Target, a bacterial toxin YdaT domain-containing protein: MHSLAYQQGNKFSPTAMINQNRREPDSRALNIDGIRAAVRAWAADCRSREFVAALIVEEWRATGGTGLDIPTDSHRQMQKVFRWIDGDTEYAANNIRQLAPAIMSVLPLEYRNRLAPQNDTMSLIASALKECAEAKQAVLLDAPEHQKLKEVSEGIASLFRLMPEQVGPLMTMVTTMLGTM

Starting design, a 64-residue minibinder: SDEEEIQAALMIVAGIALADVFLNPSYAEIKAQFDKGREYLRENNMPLAEKILNEAERIYDALQ

The predicted pose of the binder on its target:
């Protein structure tokens, strides 16, 4: 499961990095637009929205899903599911949130990797490490004071963006490091 | 879970990056911190986090 095949999925793909640059999810928010795009791409490759919708609904029902009025007819399932996938209302988004566990369960790995948190994570890590390298260079090369303040401030901000819900622990880490200097 | 592992990797990366900026450690000291992070992740059976940390180290090395 944690093999070379997993590592080859999409972490080093320029297309995956470009296509995944969704910058502002809430900490617990699902990437609804990413799910929509992944399902649309899967259905296009299968050349069958009906097949994709049927798999999603089958999994949703198998895992105890309730609260969505989804018909038993596969054509009507397709129409309803893809109305939500193609829609832009909060009602459609809420229905996708309810389907999301089932969608993620049946979504083939190629399309699921487009949504993988580690892809967003690696993009954020790369940005943070780059900003910190620039901060370090400004200090080491004795840049003008305003440049040093700017670069160090940007480095710190990039680290807090990595873990916006963990600002408290990150501040503790900074304080501890400064106390040992 | 995957989310817990991602958070562990991010905390380790953030800690290493902060140390790098504020304490001006040697390259060897930074590499030792990556090694300690991997050891922690192995001990806690966090293979996804370990993979993330390995890739973060590769990015760090490319920026040196």
């Amino acid at each position: 499961m944690h093999s070379l095949a997993y590592q080859q999925g999409n972490k080093f793909s320029p297309t995956a990095m470009i296509n995944q640059n969704r910058r502002e999810p809430d900490s617990r928010a699902l990437n609804i637009d990413g799910i929509r795009a992944a399902v649309r791409a899967w259905a296009a490759d299968c050349r069958s929205r009906e097949f994709v919708a049927a798999l999603i609904v089958e999994e949703w029902r198998a895992t105890g899903g309730t609260g969505l009025d989804i018909p038993t007819d596969s054509h009507r399932q397709m129409q309803k599911v893809f109305r939500w996938i193609d829609g832009d209302t909060e009602y459609a988004a809420n229905n996708i949130r309810q389907l999301a566990p089932a969608i993620m369960s049946v979504l083939p790995l190629e399309y699921r990797n487009r949504l993988a948190p580690q892809n967003d994570t690696m993009s954020l890590i790369a940005s943070a490490l780059k900003e910190c390298a620039e901060a370090k260079q400004a200090v080491l090369l004795d840049a003008p004071e305003h440049q040093k303040l700017k670069e160090v401030s940007e480095g710190i901000a990039s680290l807090f963006r990595l873990m916006p819900e963990q600002v408290g622990p990150l501040m503790t880490m900074v304080t501890t490091m400064l106390g040992t200097m | 879970s995957d989310e817990e592992e991602i958070q562990a990797a991010l905390m380790i990366v953030a800690g290493i990056a902060l140390a790098d900026v504020f304490l001006n450690p040697s390259y060897a000291e930074i590499k030792a911190q990556f090694d300690k992070g991997r050891e922690y992740l192995r001990e806690n059976n966090m293979p996804l986090a370990e993979k993330i940390l390995n890739e973060a180290e590769r990015i760090y090395d490319a920026l040196q």

The site is a largely helical, hydrophobic surface that includes the target's T121 to K136 stretch and a methionine-rich region around M163, M173 and M177. The binder's helix 1 reaches both parts, while its helix 3 lies against target M122, A126, L129 and K130. Every structure and binding outcome here comes from computation, not experiment. Each step tests one replacement in the incumbent, the best design up to that point.

## Step 1: P25R

Binder P25, in a loop, only grazes target K136. P25R probably leaves the binder holding the target less tightly, and the incumbent stays. R25 makes a backbone hydrogen bond to K136, and the pose shifts. Losing proline's rigidity, or bringing a positive charge near a lysine, may cost more than that bond returns.

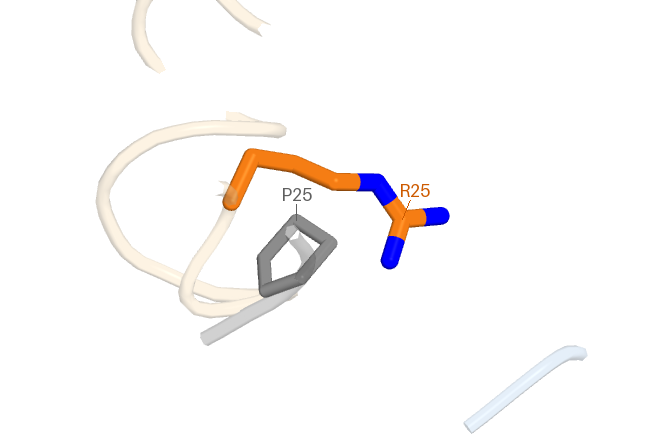
Close-up of P25R, with the old side chain gray and the new one orange; target residues, blue in these views, are too distant to appear here. In every panel, a dashed line is a polar contact in that particular model; the text counts only contacts that most of the models share.

## Step 2: I59H

Binder I59, on helix 3, rests against target A126 and L129. The predicted interface with I59H is worse than the incumbent's, so isoleucine stays. H59 keeps A126 but loses L129, suggesting that a flat, polar ring fits this nonpolar patch less well than a branched aliphatic side chain.

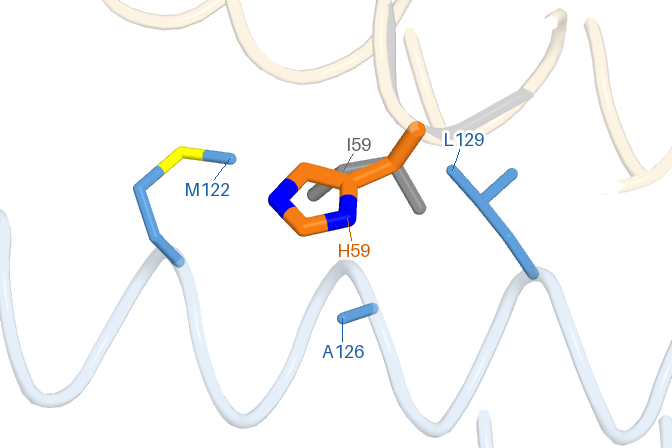
I59H beside target M122, A126 and L129.

## Step 3: G15R

Binder G15, on helix 1, has only marginal contact with target M173. Checked in silico, G15R looks like an upgrade and joins the incumbent. R15 packs against M173, the pose shifts, and binder F22 reaches target M181. Arginine's long aliphatic stem probably covers surface that glycine leaves open, and removing glycine may also steady the helix.

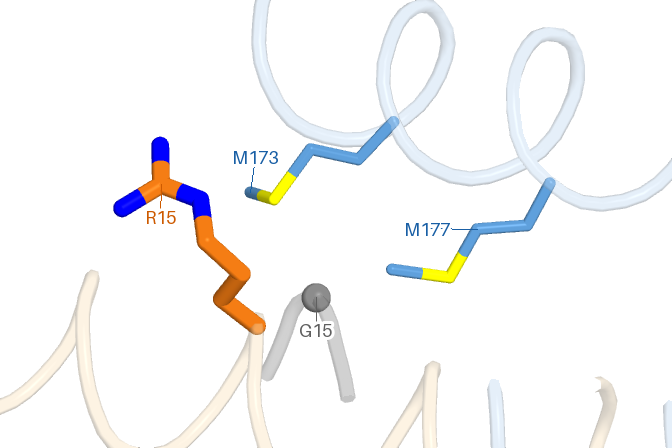
G15R beside target M173 and M177.

## Step 4: L10K

Binder L10, on helix 1, contacts target T121, I125, L162 and M163. With L10K, predicted binding improves, and the replacement is carried forward. K10 retains T121 and L162 and adds a hydrogen bond to the L162 backbone. Binder V13 gains packing on target I125 and L129, while F22 loses M181. Lysine may suit this spot because its stem lies on nonpolar surface while its tip can reach a backbone carbonyl.

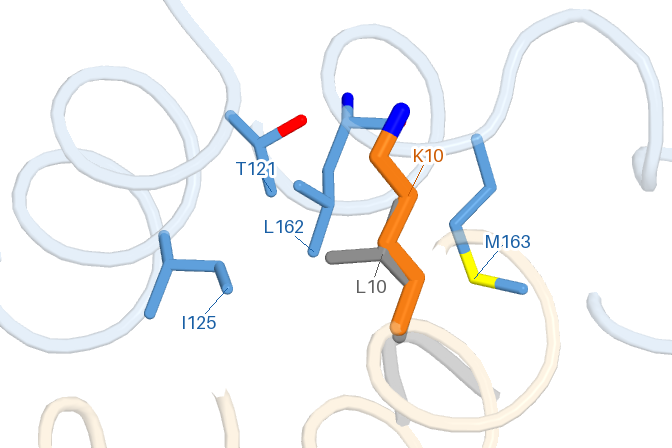
L10K among target T121, I125, L162 and M163.

## Step 5: Q7S

Binder Q7, on helix 1, brushes target Q166. After Q7S, predicted affinity holds about level, and the incumbent keeps glutamine. S7 hydrogen-bonds to Q166, and binder F22 regains target M181. A polar contact at the rim may add little because water competes for the same groups.

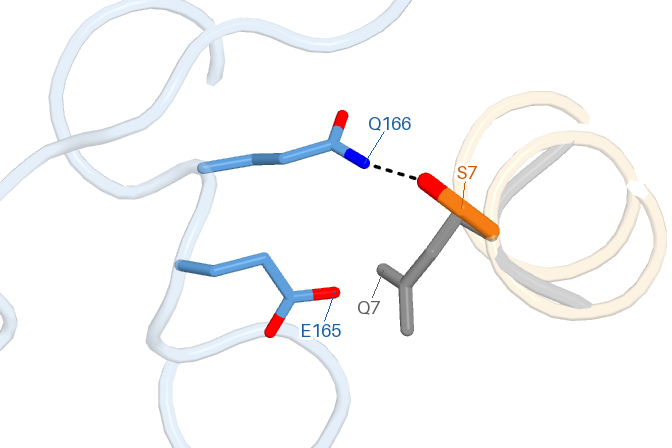
Q7S near target E165 and Q166.

## Step 6: L63K

Binder L63, near the end of helix 3, lies on target L129. The predicted outcome of L63K is a loss of binding, so leucine remains. K63 still contacts L129 and also meets target K130. The broader contact puts two lysines together, and their repulsion, or the reduced hydrophobicity beside L129, could explain the decline.

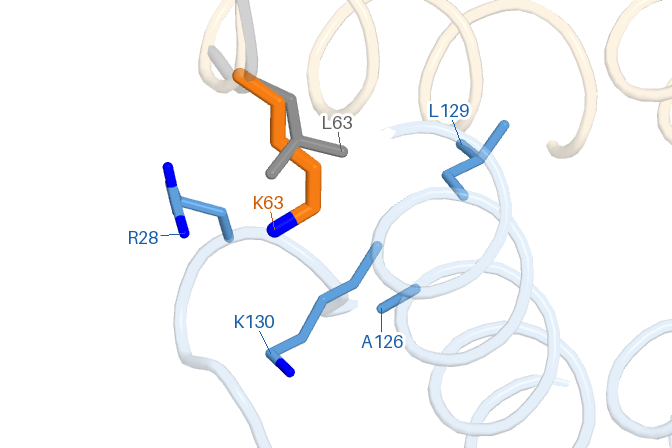
L63K with target R28, A126, L129 and K130.

## Step 7: K10Y

Binder K10 packs against target T121 and L162 and hydrogen-bonds to the L162 backbone. K10Y probably loosens binding, and lysine is retained. Y10 touches T121, I125, L162 and M163, as the original leucine did, but lacks the hydrogen bond. Binder F22 gains target I156 and binder I52 gains T121, while V13 loses I125. Lysine's predicted advantage over both leucine and tyrosine suggests that the backbone bond is worth more here than wider packing.

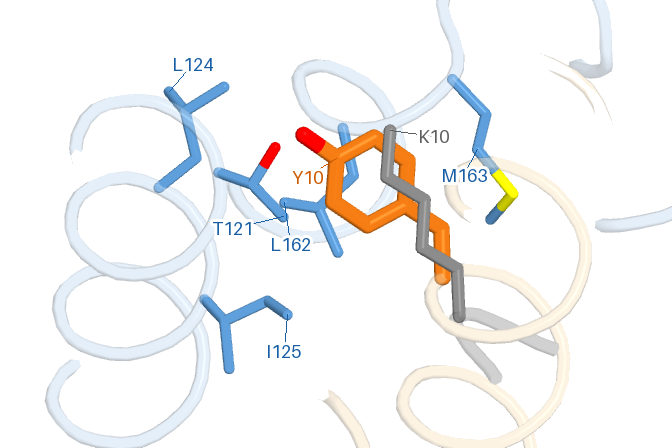
K10Y among target T121, L124, I125, L162 and M163.

## Step 8: R15K

Binder R15 lies against target M173. The computed interface with R15K is about equal to the incumbent's, which keeps arginine. K15 makes the same contact. The gain over glycine therefore seems to depend on something the two share, such as a long, helix-friendly stem, and not on arginine's guanidinium group.

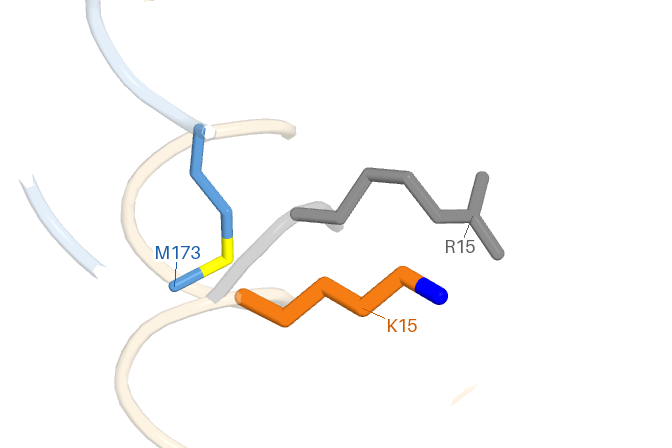
R15K beside target M173.

## Step 9: A14S

Binder A14, on helix 1, lightly touches target L159, M163, L170 and M173. Modelled against the incumbent, A14S looks like a wash and is not adopted. S14 packs against M163, the pose shifts, and binder F22 contacts target M181. Serine is apparently small enough to fit, though its hydroxyl brings no evident benefit in these nonpolar surroundings.

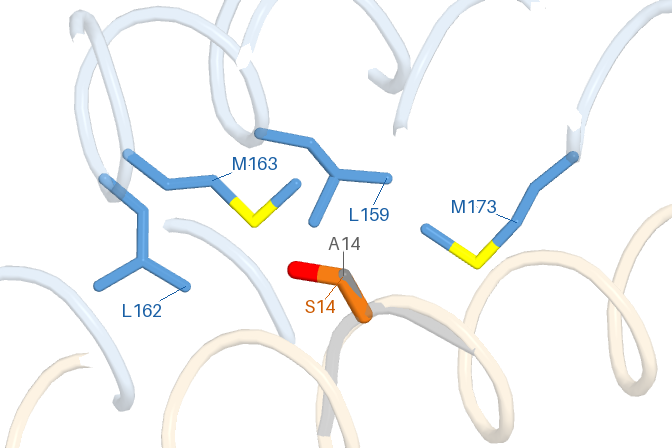
A14S among target L159, L162, M163 and M173.

## Step 10: E3R

Binder E3, near the start of helix 1, sits close to the similarly charged target E165. With E3R, predicted binding suffers severely, and glutamate stays. The variant has no reliable modelled placement on the target. The contacts do not explain this, since reversing the charge should relieve repulsion. One possibility is that glutamate stabilizes the helix's amino end, where acidic residues are generally favorable.

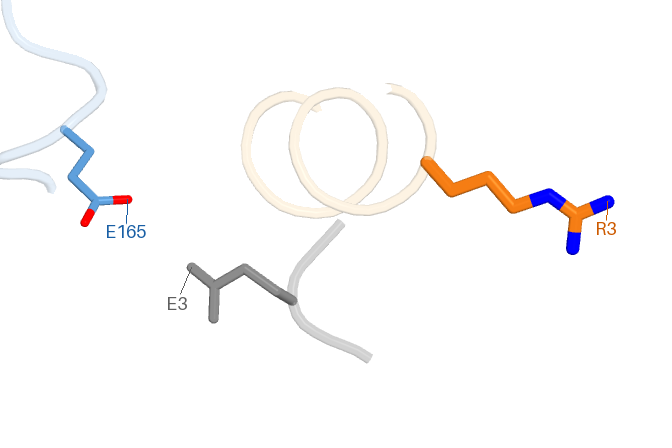
E3R near target E165.

## Step 11: V21I

Binder V21, late in helix 1, contacts target C132 and A135. As a result of V21I, predicted affinity increases, and the variant becomes the incumbent. I21 has the same partners, while binder A17 gains target L159 and binder F22 gains target I156. The extra carbon plausibly fills the space better and helps neighboring side chains settle onto the hydrophobic surface.

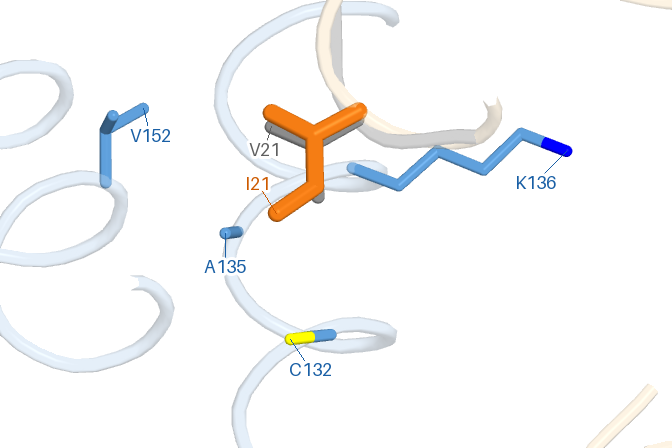
V21I with target C132, A135, K136 and V152.

## Step 12: D2Y

Binder D2, at the start of helix 1, makes slight contact with target Q118. The computed outcome of D2Y is weaker binding, and the incumbent is unchanged. Y2 hydrogen-bonds to the backbone of target R114 and binder L63 gains target K130, but binder M11 loses target P169. That lost packing may contribute, as may the removal of an acidic residue from the helix's amino end.

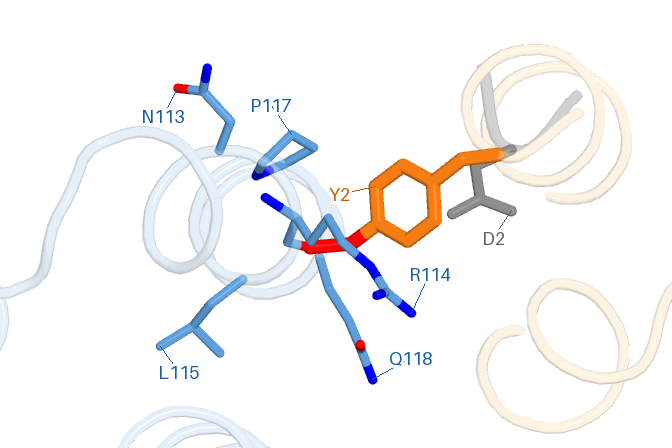
D2Y near target R114, L115, P117 and Q118.

## Step 13: I52F

Binder I52, on helix 3, rests on target M122. I52F probably leaves the binder gripping the target far less tightly, so isoleucine stays. The modelling finds no convincing pose, leaving no new contacts to read. Both residues are hydrophobic, which points to shape: the larger, rigid ring may crowd M122 or disturb the binder's own packing.

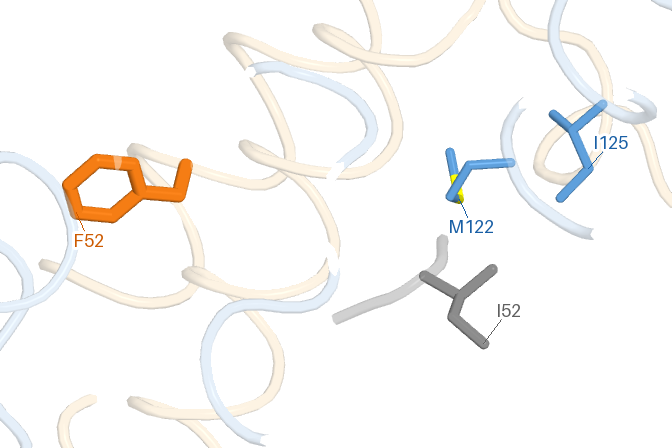
I52F beside target M122 and I125.

## Step 14: D20W

Binder D20, on helix 1, packs against target K136 and forms a salt bridge with it. The predicted interface with D20W falls below the incumbent's, and aspartate is kept. W20 contacts target C132, A133 and K136, with a backbone hydrogen bond to K136, but the salt bridge is gone.

The pose shifts, so that binder N24 hydrogen-bonds to K136 and binder L63 gains target K130 and A133. Meanwhile binder V13, A17 and I21 lose target L129, C132 and A135, respectively. The new contacts apparently cannot repay the lost charge pair and helix 1 packing.

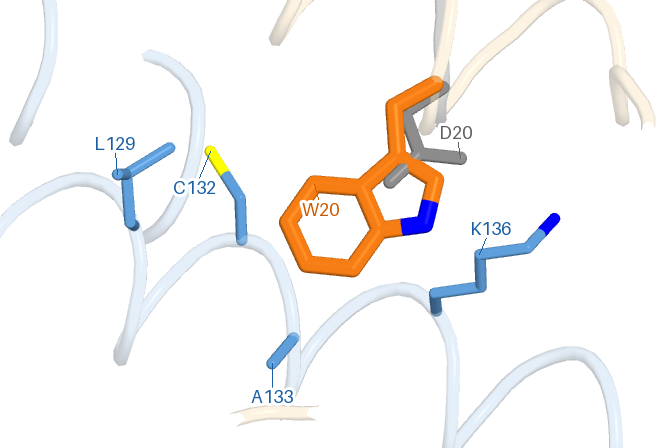
D20W with target L129, C132, A133 and K136.

## Step 15: I6A

Binder I6, early in helix 1, lies against target T121. Checked computationally, I6A looks like a major downgrade and is discarded. A6 has no consistent target contact, and the pose shifts. Isoleucine's bulk may brace this end of the helix, although one lost contact does not readily explain so large a drop.

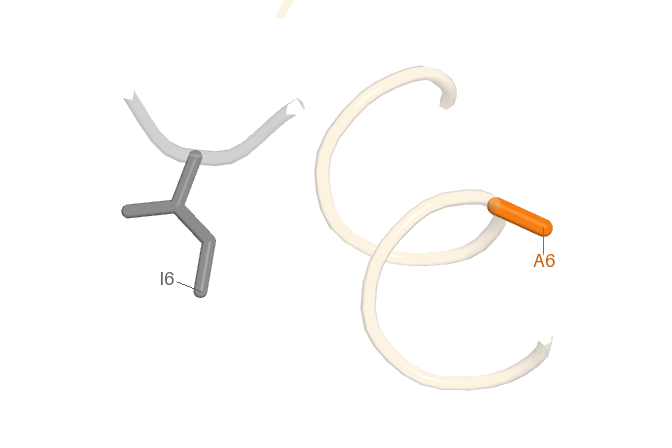
Close-up of I6A, with no target residue near enough to be drawn.

## Step 16: Y60R

Binder Y60, on helix 3, skims target L129 and K136. With Y60R, predicted binding is essentially unaffected, and tyrosine remains. R60 packs against L129 but brings its positive charge close to K136. In the shifted pose, binder L23, N24 and L63 gain target M177, L140 and A133, respectively, while binder I6 loses target T121. Gains and losses appear to cancel.

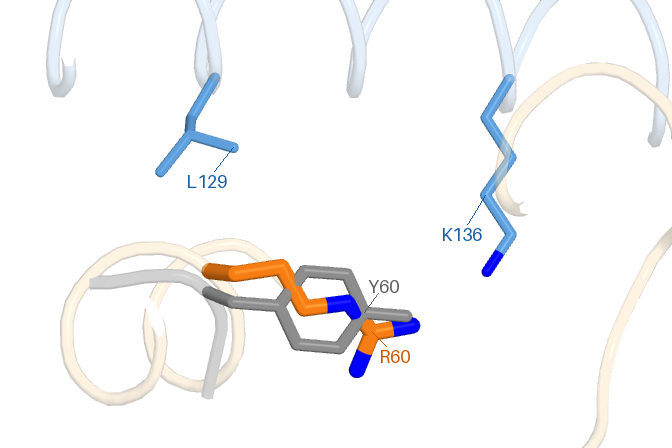
Y60R near target L129 and K136.

## Step 17: D20S

Binder D20 still contacts target K136 through packing and a salt bridge. As a result of D20S, predicted affinity decreases, so the incumbent stands. S20 hardly reaches K136, though binder K10 gains target M163. A small and a large neutral residue both fare worse than aspartate, which suggests that the negative charge is what matters.

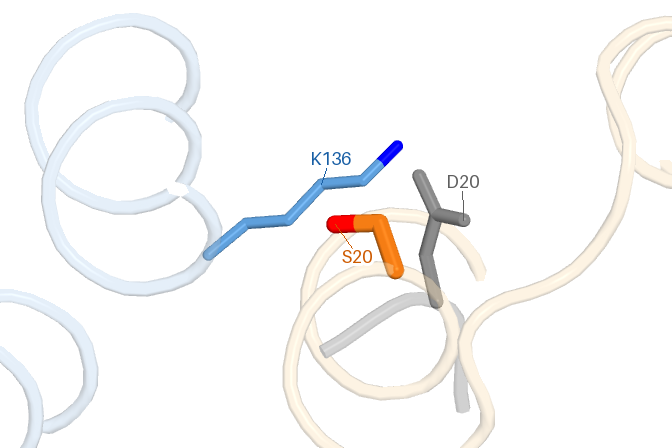
D20S beside target K136.

## Step 18: L18Q

Binder L18, on helix 1, nestles among target L159, M173, V174 and M177. The predicted outcome of L18Q is a large loss of binding, and leucine stays. No dependable pose emerges for the variant. Glutamine would probably bury a polar amide in a hydrophobic pocket with little to satisfy its hydrogen-bonding groups.

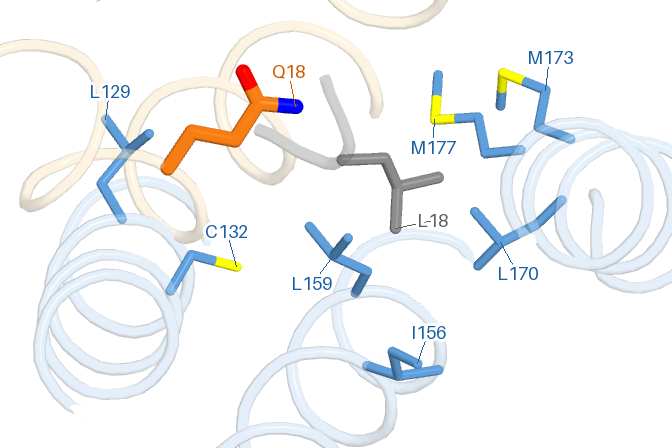
L18Q amid target residues including L159, L170, M173 and M177.

## The resulting design

The best design carries L10K+G15R+V21I. It is predicted to bind far better than the starting design, and its interface is modelled with confidence.

Final sequence: SDEEEIQAAKMIVARIALADIFLNPSYAEIKAQFDKGREYLRENNMPLAEKILNEAERIYDALQ

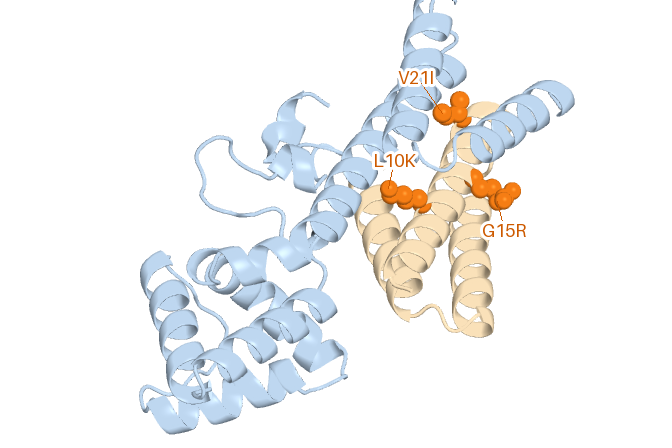
The whole final complex, with the target pale blue, the binder pale orange and the side chains that differ from the start as orange spheres.

## What the target wants

The predictions favor a hydrophobic face on the binder's helix 1. L18 occupies the pocket formed by target L159, M173, V174 and M177, isoleucine outperforms valine at binder position 21 against target C132 and A135, and I6 rests on target T121. Binder M11 and F22 also pack broadly in the final model, though neither is tested by replacement. On helix 3, aliphatic residues are preferred, with I52 against target M122, and I59 and L63 against target L129.

Around this core, the predictions favor lysine at binder position 10 to reach the target L162 backbone, a long side chain such as arginine or lysine at 15 to cover target M173, and aspartate at 20 to pair with target K136. Serine is tolerated at binder positions 7 and 14, and arginine at 60, without clear gain.

The changes to avoid, by these predictions, are polar residues at binder positions 18 and 59, an aromatic ring at 10 or 52, a shortened side chain at 6, a neutral residue at 20, and positive charge at 25 or 63. The acidic D2 and E3 are best retained, despite the nearby target E165. An added contact or hydrogen bond is not enough by itself, since several variants gain one and are still predicted to bind less well.